A proline sits within one of the helices of FliS, a flagellar secretion chaperone from Gammaproteobacteria. It is an unusual resident, since its ring leaves the backbone without the amide hydrogen that helices normally use for bonding. Here we follow a nanobody aimed at this protein through a series of mutants.

Target: MFPEVSMTRIKAAAAYKRLDIESAVASADRHELVSLLFKALIGALAGAEVHHQHENKDQVREYLTKASRILVGLQGSLDYERGGEIAENLGQLYSYSIRKLFAVHVNLDKAPENVAEVKGLLAPIVEAWESMDLSKPSQLMAV

Starting nanobody: QVQLQESGGGLVQPGGSLRLSCAASGTILGGNALGWYRQAPGKERELVASIVTPGLILYAESVEGRFTISRDNVKNTLYLQMNSLKPEDTAMYYCRDWRTDSWGQGTQVTVSS

Computed backbone of the complex, before any changes:
Amino acid sequence: MFPEVSMTRIKAAAAYKRLDIESAVASADRHELVSLLFKALIGALAGAEVHHQHENKDQVREYLTKASRILVGLQGSLDYERGGEIAENLGQLYSYSIRKLFAVHVNLDKAPENVAEVKGLLAPIVEAWESMDLSKPSQLMAV
Amino acid sequence: QVQLQESGGGLVQPGGSLRLSCAASGTILGGNALGWYRQAPGKERELVASIVTPGLILYAESVEGRFTISRDNVKNTLYLQMNSLKPEDTAMYYCRDWRTDSWGQGTQVTVSS
């Protein structure tokens, strides 16, 4: 339990290691890469919801597998030395989210509740990440 | 249907303090995914503070060190303690519950001499 640590300017950027990606996207800074991963994650969760509404069970599992792989990637990219308690708490949140999505593979009736819960936990993180002021040098130094 | 109601706003001088409250009717606030937004005139609504989990609390850089988000489990109420208020903090403040995708109607905070 680590309530005193906040995901502000410097510490939020420090929570993620430099991602070793050799694509054209890898020329973007770390902030842009993480933003792309969050976007893909939210899209995969939305896809699972839509297909659950249409009773497309194979598609639900496919989208949840994609979401879980993105979460594993985000978790594996955390920099615990620079990110400290924020990185530890994010890692726990990603692990929890992966477990909630896995429960849907076992029982698809859990999809509406579990997917909504994971989306709700991720949304404030995504919104904080998207609102980070990159014009300030102190935020850039944490990366 | 969840209804969120903010209170505690008002007029305050620079350097002053206010505590905002958010209470829910029709449900119990969870311990996760709760937050405060604000919207100044002519600007988009922005995230101010959130409790993602009790162990992961987020603040906008502009309010870090001055604002504190908290939740009282007994009173089922979300709070925003705002200290060292500045004119730039003038805005309508909204409570949000991501779990239910709910918003409050807002409470006005005006920081002016």

All structures and effects are computed rather than measured, with each outcome drawn from comparing predicted interfaces. Residues are numbered sequentially along each chain, not by an antibody scheme.

## Mutant 1: R96H

The starting design, our first lead, cannot be placed reliably on FliS, so its CDR3 residue Arg96 has no known partner. With R96H, the modelled complex seems more loosely bound. The mutant cannot be placed either, leaving no contacts to explain the difference.

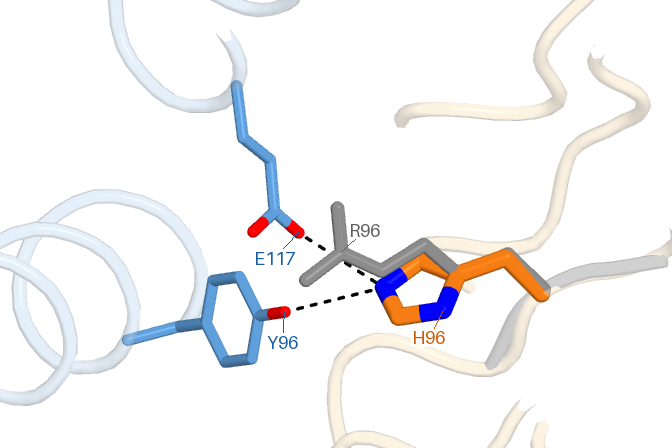
R96H near target Tyr96 and Glu117, with the old binder laid onto the new pose, the old side chain gray, the new one orange and target residues blue. These views use one predicted model apiece and draw its polar contacts as dashes; some don't hold up in repeat predictions, and the text doesn't count them.

## Mutant 2: L34N+T53P

These substitutions replace Leu34 in CDR1 and Thr53 in CDR2, neither with established contacts. The predicted affinity exceeds that of the current lead, and both are carried forward. The binder now settles onto FliS, with Pro53 against target Leu121, while Asn34 makes no consistent contact. Proline may stiffen CDR2 into a useful shape, but neither substitution is tested alone.

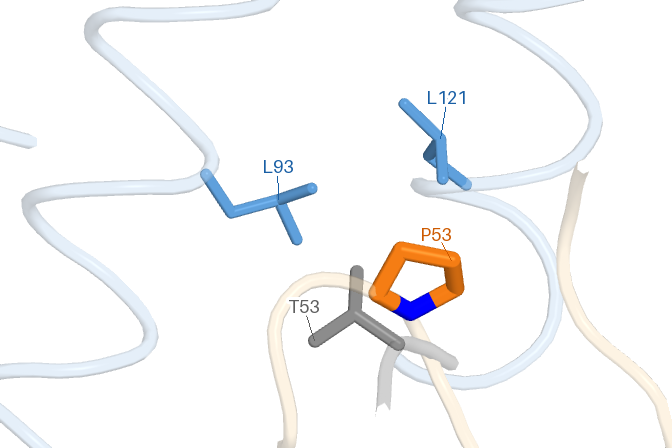
T53P beside target Leu93 and Leu121.

## Mutant 3: R99T

Arg99, in the binder's CDR3, has no lasting contact with FliS. Versus the current lead, R99T is predicted to be a much weaker binder. It no longer docks convincingly. Direct contacts don't explain this, though the arginine's charge might complement nearby target Glu117.

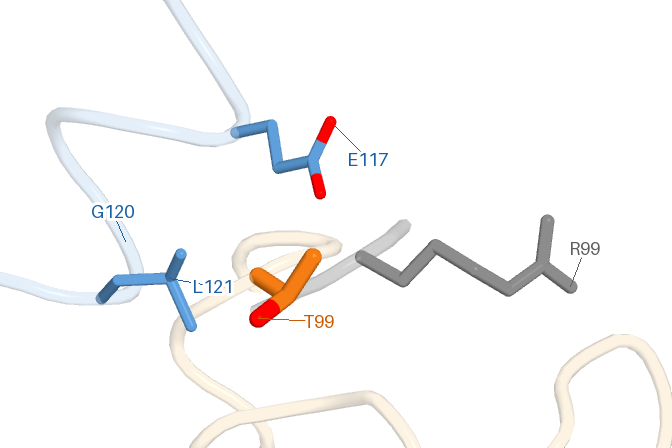
R99T with target Glu117, Gly120 and Leu121.

## Mutant 4: G31F

Gly31, in CDR1, also lacks a steady partner on the target. Given G31F, the mutant is expected to fall far short of the current lead. Its placement becomes uncertain, perhaps because the loop needs glycine's flexibility or cannot house a bulky ring.

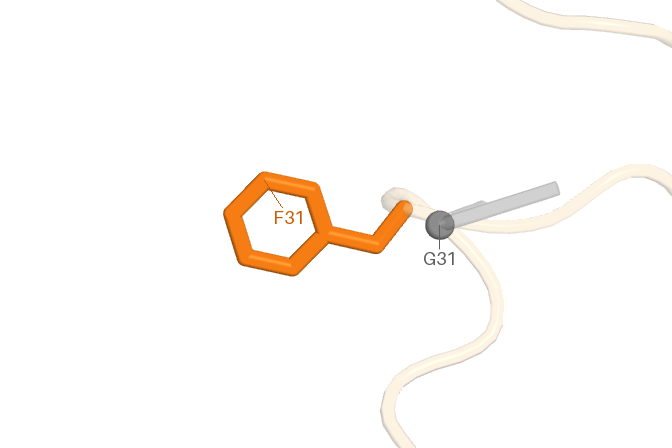
G31F laid onto the earlier pose, with no target residue close enough to draw.

## Mutant 5: V52K

Val52, in CDR2, nestles against target Leu93, Leu121 and Pro124. The computed outcome of V52K is a large loss of binding. No reliable binding mode remains. A long, charged lysine probably suits this greasy patch poorly.

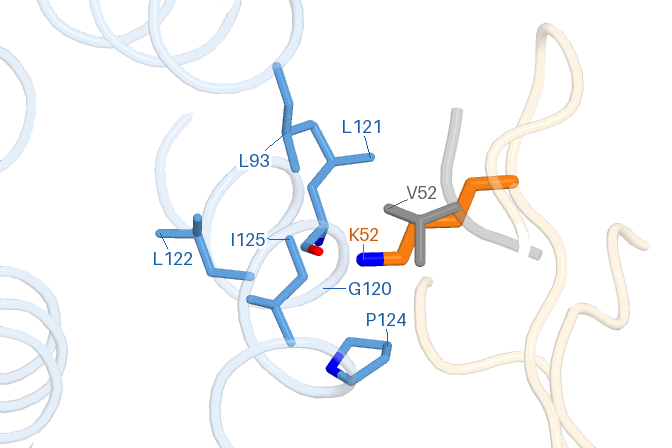
V52K laid onto the earlier pose, among target Leu93, Leu121, Pro124 and Ile125.

## Mutant 6: G31F+A33S

G31F returns alongside a substitution at binder Ala33, which touches target Pro124. By prediction, this mutant may well bind far less tightly than the current lead. It has no dependable placement. G31F did the same alone, so we learn little about the serine.

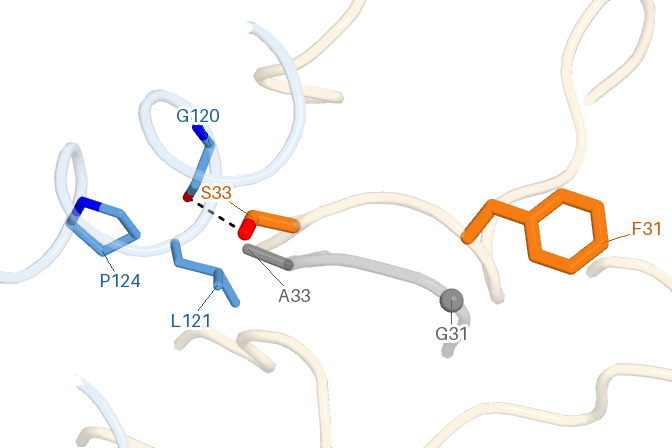
G31F+A33S with target Gly120, Leu121 and Pro124.

## Mutant 7: L56Y

Leu56, in CDR2, lies against target Asn89, Leu90 and Ile125. With L56Y, the modelled complex seems much more loosely bound. The docking becomes unreliable, suggesting that a rigid ring with a polar tip fits this space less well than leucine.

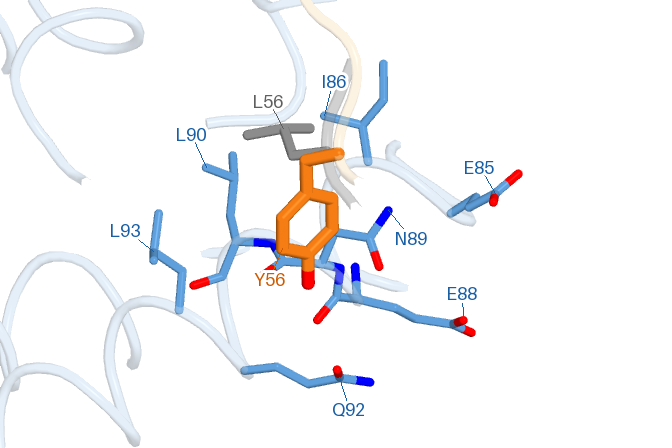
L56Y laid onto the earlier pose, near target Ile86, Asn89, Leu90 and Leu93.

## Mutant 8: S50F+V52Y

Binder Ser50 and Val52 both touch target Pro124, and the valine also meets Leu93 and Leu121. The predicted affinity with S50F+V52Y trails far behind that of the current lead. No trustworthy complex emerges. The aromatic rings probably crowd the helix, though either could be responsible.

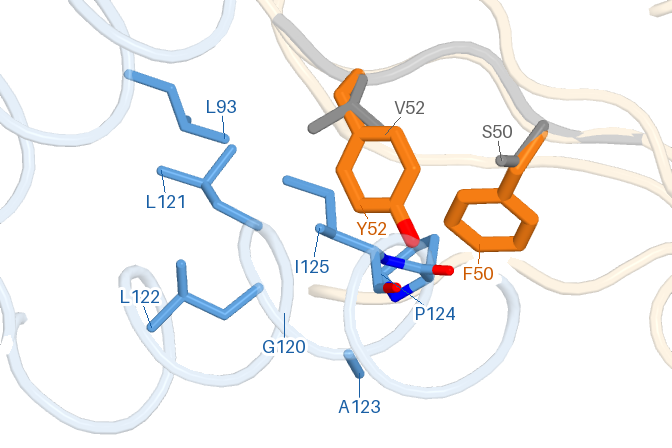
S50F+V52Y laid onto the earlier pose, near target Leu93, Leu121 and Pro124.

## Mutant 9: P54M

Pro54, in CDR2, rests on target Gln92. Versus the current lead, P54M is predicted to be a much stronger binder, and it becomes the new lead.

Met54 keeps Gln92 and extends to target Leu93 and Tyr96. The backbones of Met54 and Gly55 now hydrogen-bond to target Asn89, while binder Leu56 trades Ile125 for Leu93. The likely benefit is twofold: a flexible nonpolar side chain covers more surface, and removing proline frees the backbone and restores its amide hydrogen.

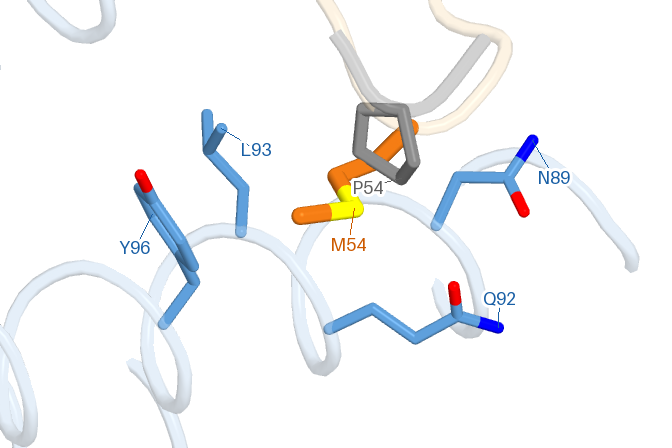
P54M with target Asn89, Gln92, Leu93 and Tyr96.

## Mutant 10: V52W

Binder Val52 still sits among target Leu93, Leu121 and Pro124. Given V52W, the mutant is expected to fall well below the current lead. It finds no convincing position on FliS. Lysine, tyrosine and tryptophan differ chemically but are all larger than valine, which points to limited room.

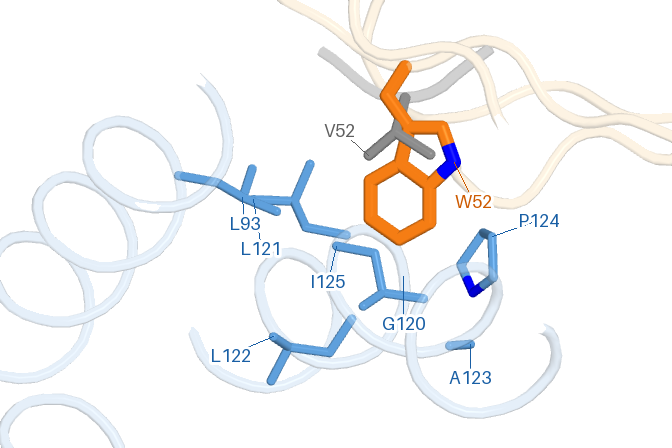
V52W laid onto the earlier pose, among target Leu93, Leu121 and Pro124.

## Mutant 11: P53I

Binder Pro53 leans on target Leu121. The computed outcome of P53I is a steep loss of binding.

Ile53 adds target Leu93 and Tyr96, but the nanobody shifts. Its Ala33 reaches Leu121 and its Arg99 engages Glu113 and Glu117, while its Asn32 loses contact with Gly120 and its hydrogen bonds to the backbone of Glu117 and Leu121. Proline's hold on the loop shape may matter more than extra packing.

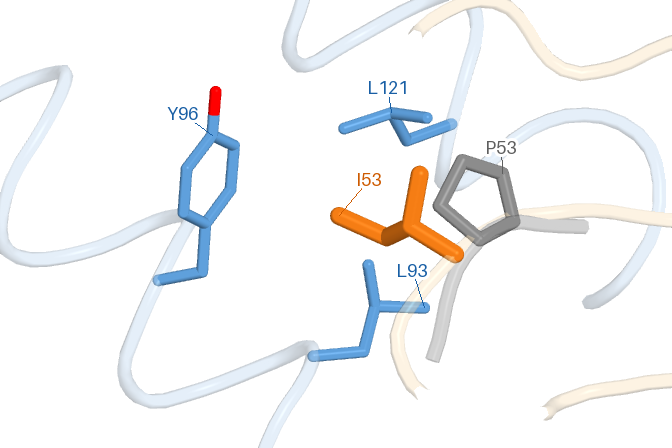
P53I with target Leu93, Tyr96 and Leu121.

## Mutant 12: G55S

Binder Gly55 hydrogen-bonds to target Asn89 through its backbone. In the prediction, G55S may well bind about as tightly as the current lead, which stays in place.

Serine keeps that bond, plausibly because it needs no particular side chain. Binder Met54 gains packing on Asn89 and Arg99 on Glu117, while Asn32 gives up the same contacts as with P53I.

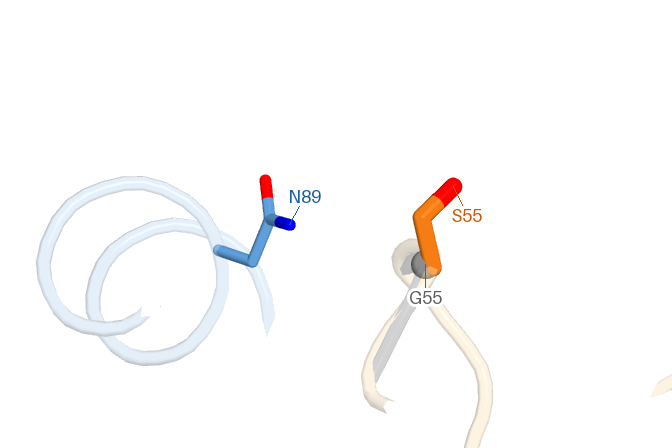
G55S beside target Asn89.

## Mutant 13: A33S

This time binder Ala33, which touches target Pro124, changes alone. With A33S, the modelled complex seems far more loosely bound.

Ser33 keeps Pro124 and hydrogen-bonds to the backbone of target Gly120. However, binder Asn32 stops packing on Leu121, and Gly55 loses its bond to Asn89. The hydroxyl may disturb a close fit by more than its new bond repays.

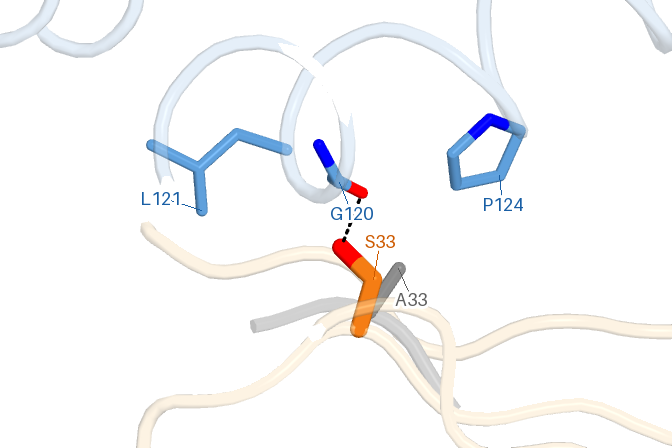
A33S near target Gly120, Leu121 and Pro124, with the old binder laid onto the new pose.

## Mutant 14: Y59T

Tyr59, at the end of CDR2, has no regular contact with FliS. The predicted affinity with Y59T lags far behind that of the current lead.

Thr59 has no such contact either, yet the nanobody moves, with Arg99 meeting target Glu117 and Asn32 losing its hydrogen bonds. G55S tolerates similar contact changes, so they are an incomplete explanation. The tyrosine may support the binder's own structure.

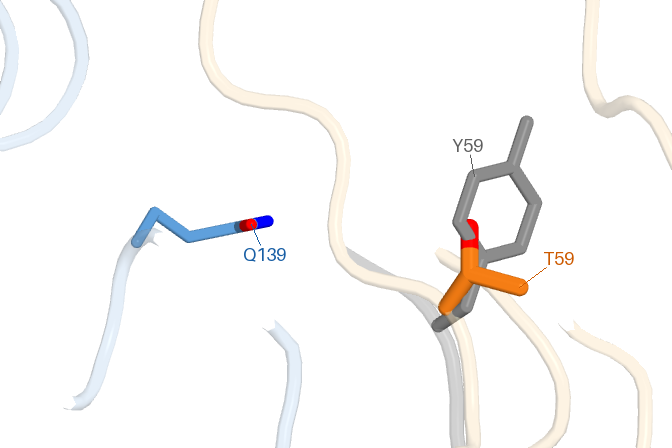
Y59T with target Gln139.

## Mutant 15: M54E

Binder Met54 covers target Gln92, Leu93 and Tyr96, and its backbone bonds to Asn89. Versus the current lead, M54E is predicted to be the weaker binder by a wide margin. Its docking is uncertain. Glutamate could offer the same backbone bond, so the likely problem is a charge against a largely nonpolar surface.

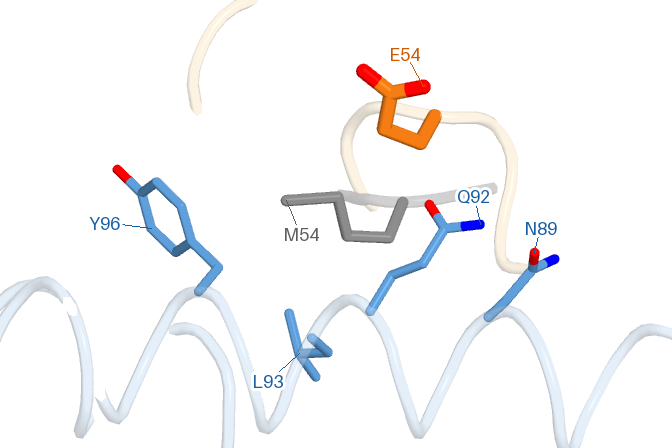
M54E laid onto the earlier pose, near target Asn89, Gln92, Leu93 and Tyr96.

## Mutant 16: S50T+L58I

Binder Ser50 only grazes target Pro124, while Leu58 lies against Pro124 and Ile125. Given S50T+L58I, the mutant is expected to fall short of the current lead.

Thr50 presses on Pro124, and Ile58 adds target Met7 to the leucine's partners. Binder Ile57 pairs backbones with Val5 and Met7, and Glu64 touches Thr8. Meanwhile, binder Ala33 and Leu47 leave Pro124, and Leu56 leaves Leu93. Gripping the target's N-terminal stretch apparently fails to offset poorer central packing, though the substitutions cannot be judged separately.

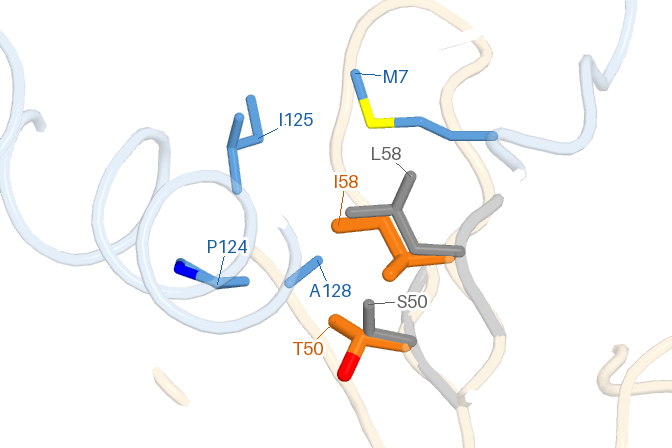
S50T+L58I near target Met7, Pro124 and Ile125, with the old binder laid onto the new pose.

## Mutant 17: N32R

Asn32, in CDR1, hydrogen-bonds to the backbone of target Glu117 and Leu121 and touches Gly120 and Leu121. The computed outcome of N32R is a major loss of binding. Arg32 finds no steady partner, and binder Ala33 comes off Pro124. Arginine is probably too long to tuck against the helix as asparagine does.

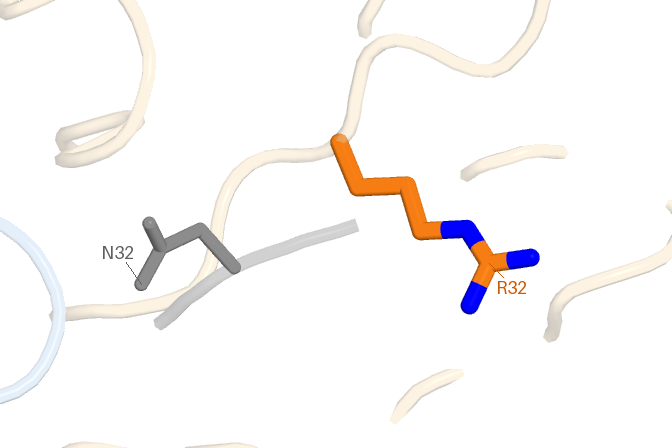
N32R, with the old binder laid onto the new pose and no target residue close enough to draw.

## What FliS wants from a binder

The overall best design carries L34N+T53P+P54M. It has a confidently modelled interface and is predicted to bind far better than the start.

Its sequence: QVQLQESGGGLVQPGGSLRLSCAASGTILGGNANGWYRQAPGKERELVASIVPMGLILYAESVEGRFTISRDNVKNTLYLQMNSLKPEDTAMYYCRDWRTDSWGQGTQVTVSS

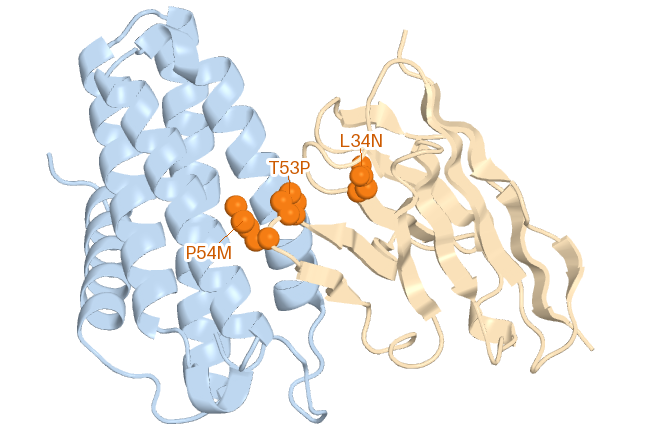
The final complex, with FliS pale blue, the nanobody pale orange and side chains that differ from the start as orange spheres.

The predictions favor close nonpolar packing around target Pro124, Leu121 and Leu93. On the binder, that means compact Ala33 and Val52, proline at 53, a long uncharged side chain such as methionine at 54, and leucine at 56. Binder Leu47, Leu58 and Trp98 complete the cover over Pro124.

The favored polar contacts come from binder Asn32 to the target's helical backbone, and from the backbone at 54 and 55 to target Asn89, with glycine or serine acceptable at 55. Binder Tyr37 also hydrogen-bonds to target Glu127, and Glu61 sits near the like-charged Asp133, but neither position is tested.

The predictions argue against bulk at 52, tyrosine at 56, glutamate at 54, serine at 33 and arginine at 32. They also favor keeping Gly31, Tyr59 and Arg99, which appear to matter even without steady target contacts.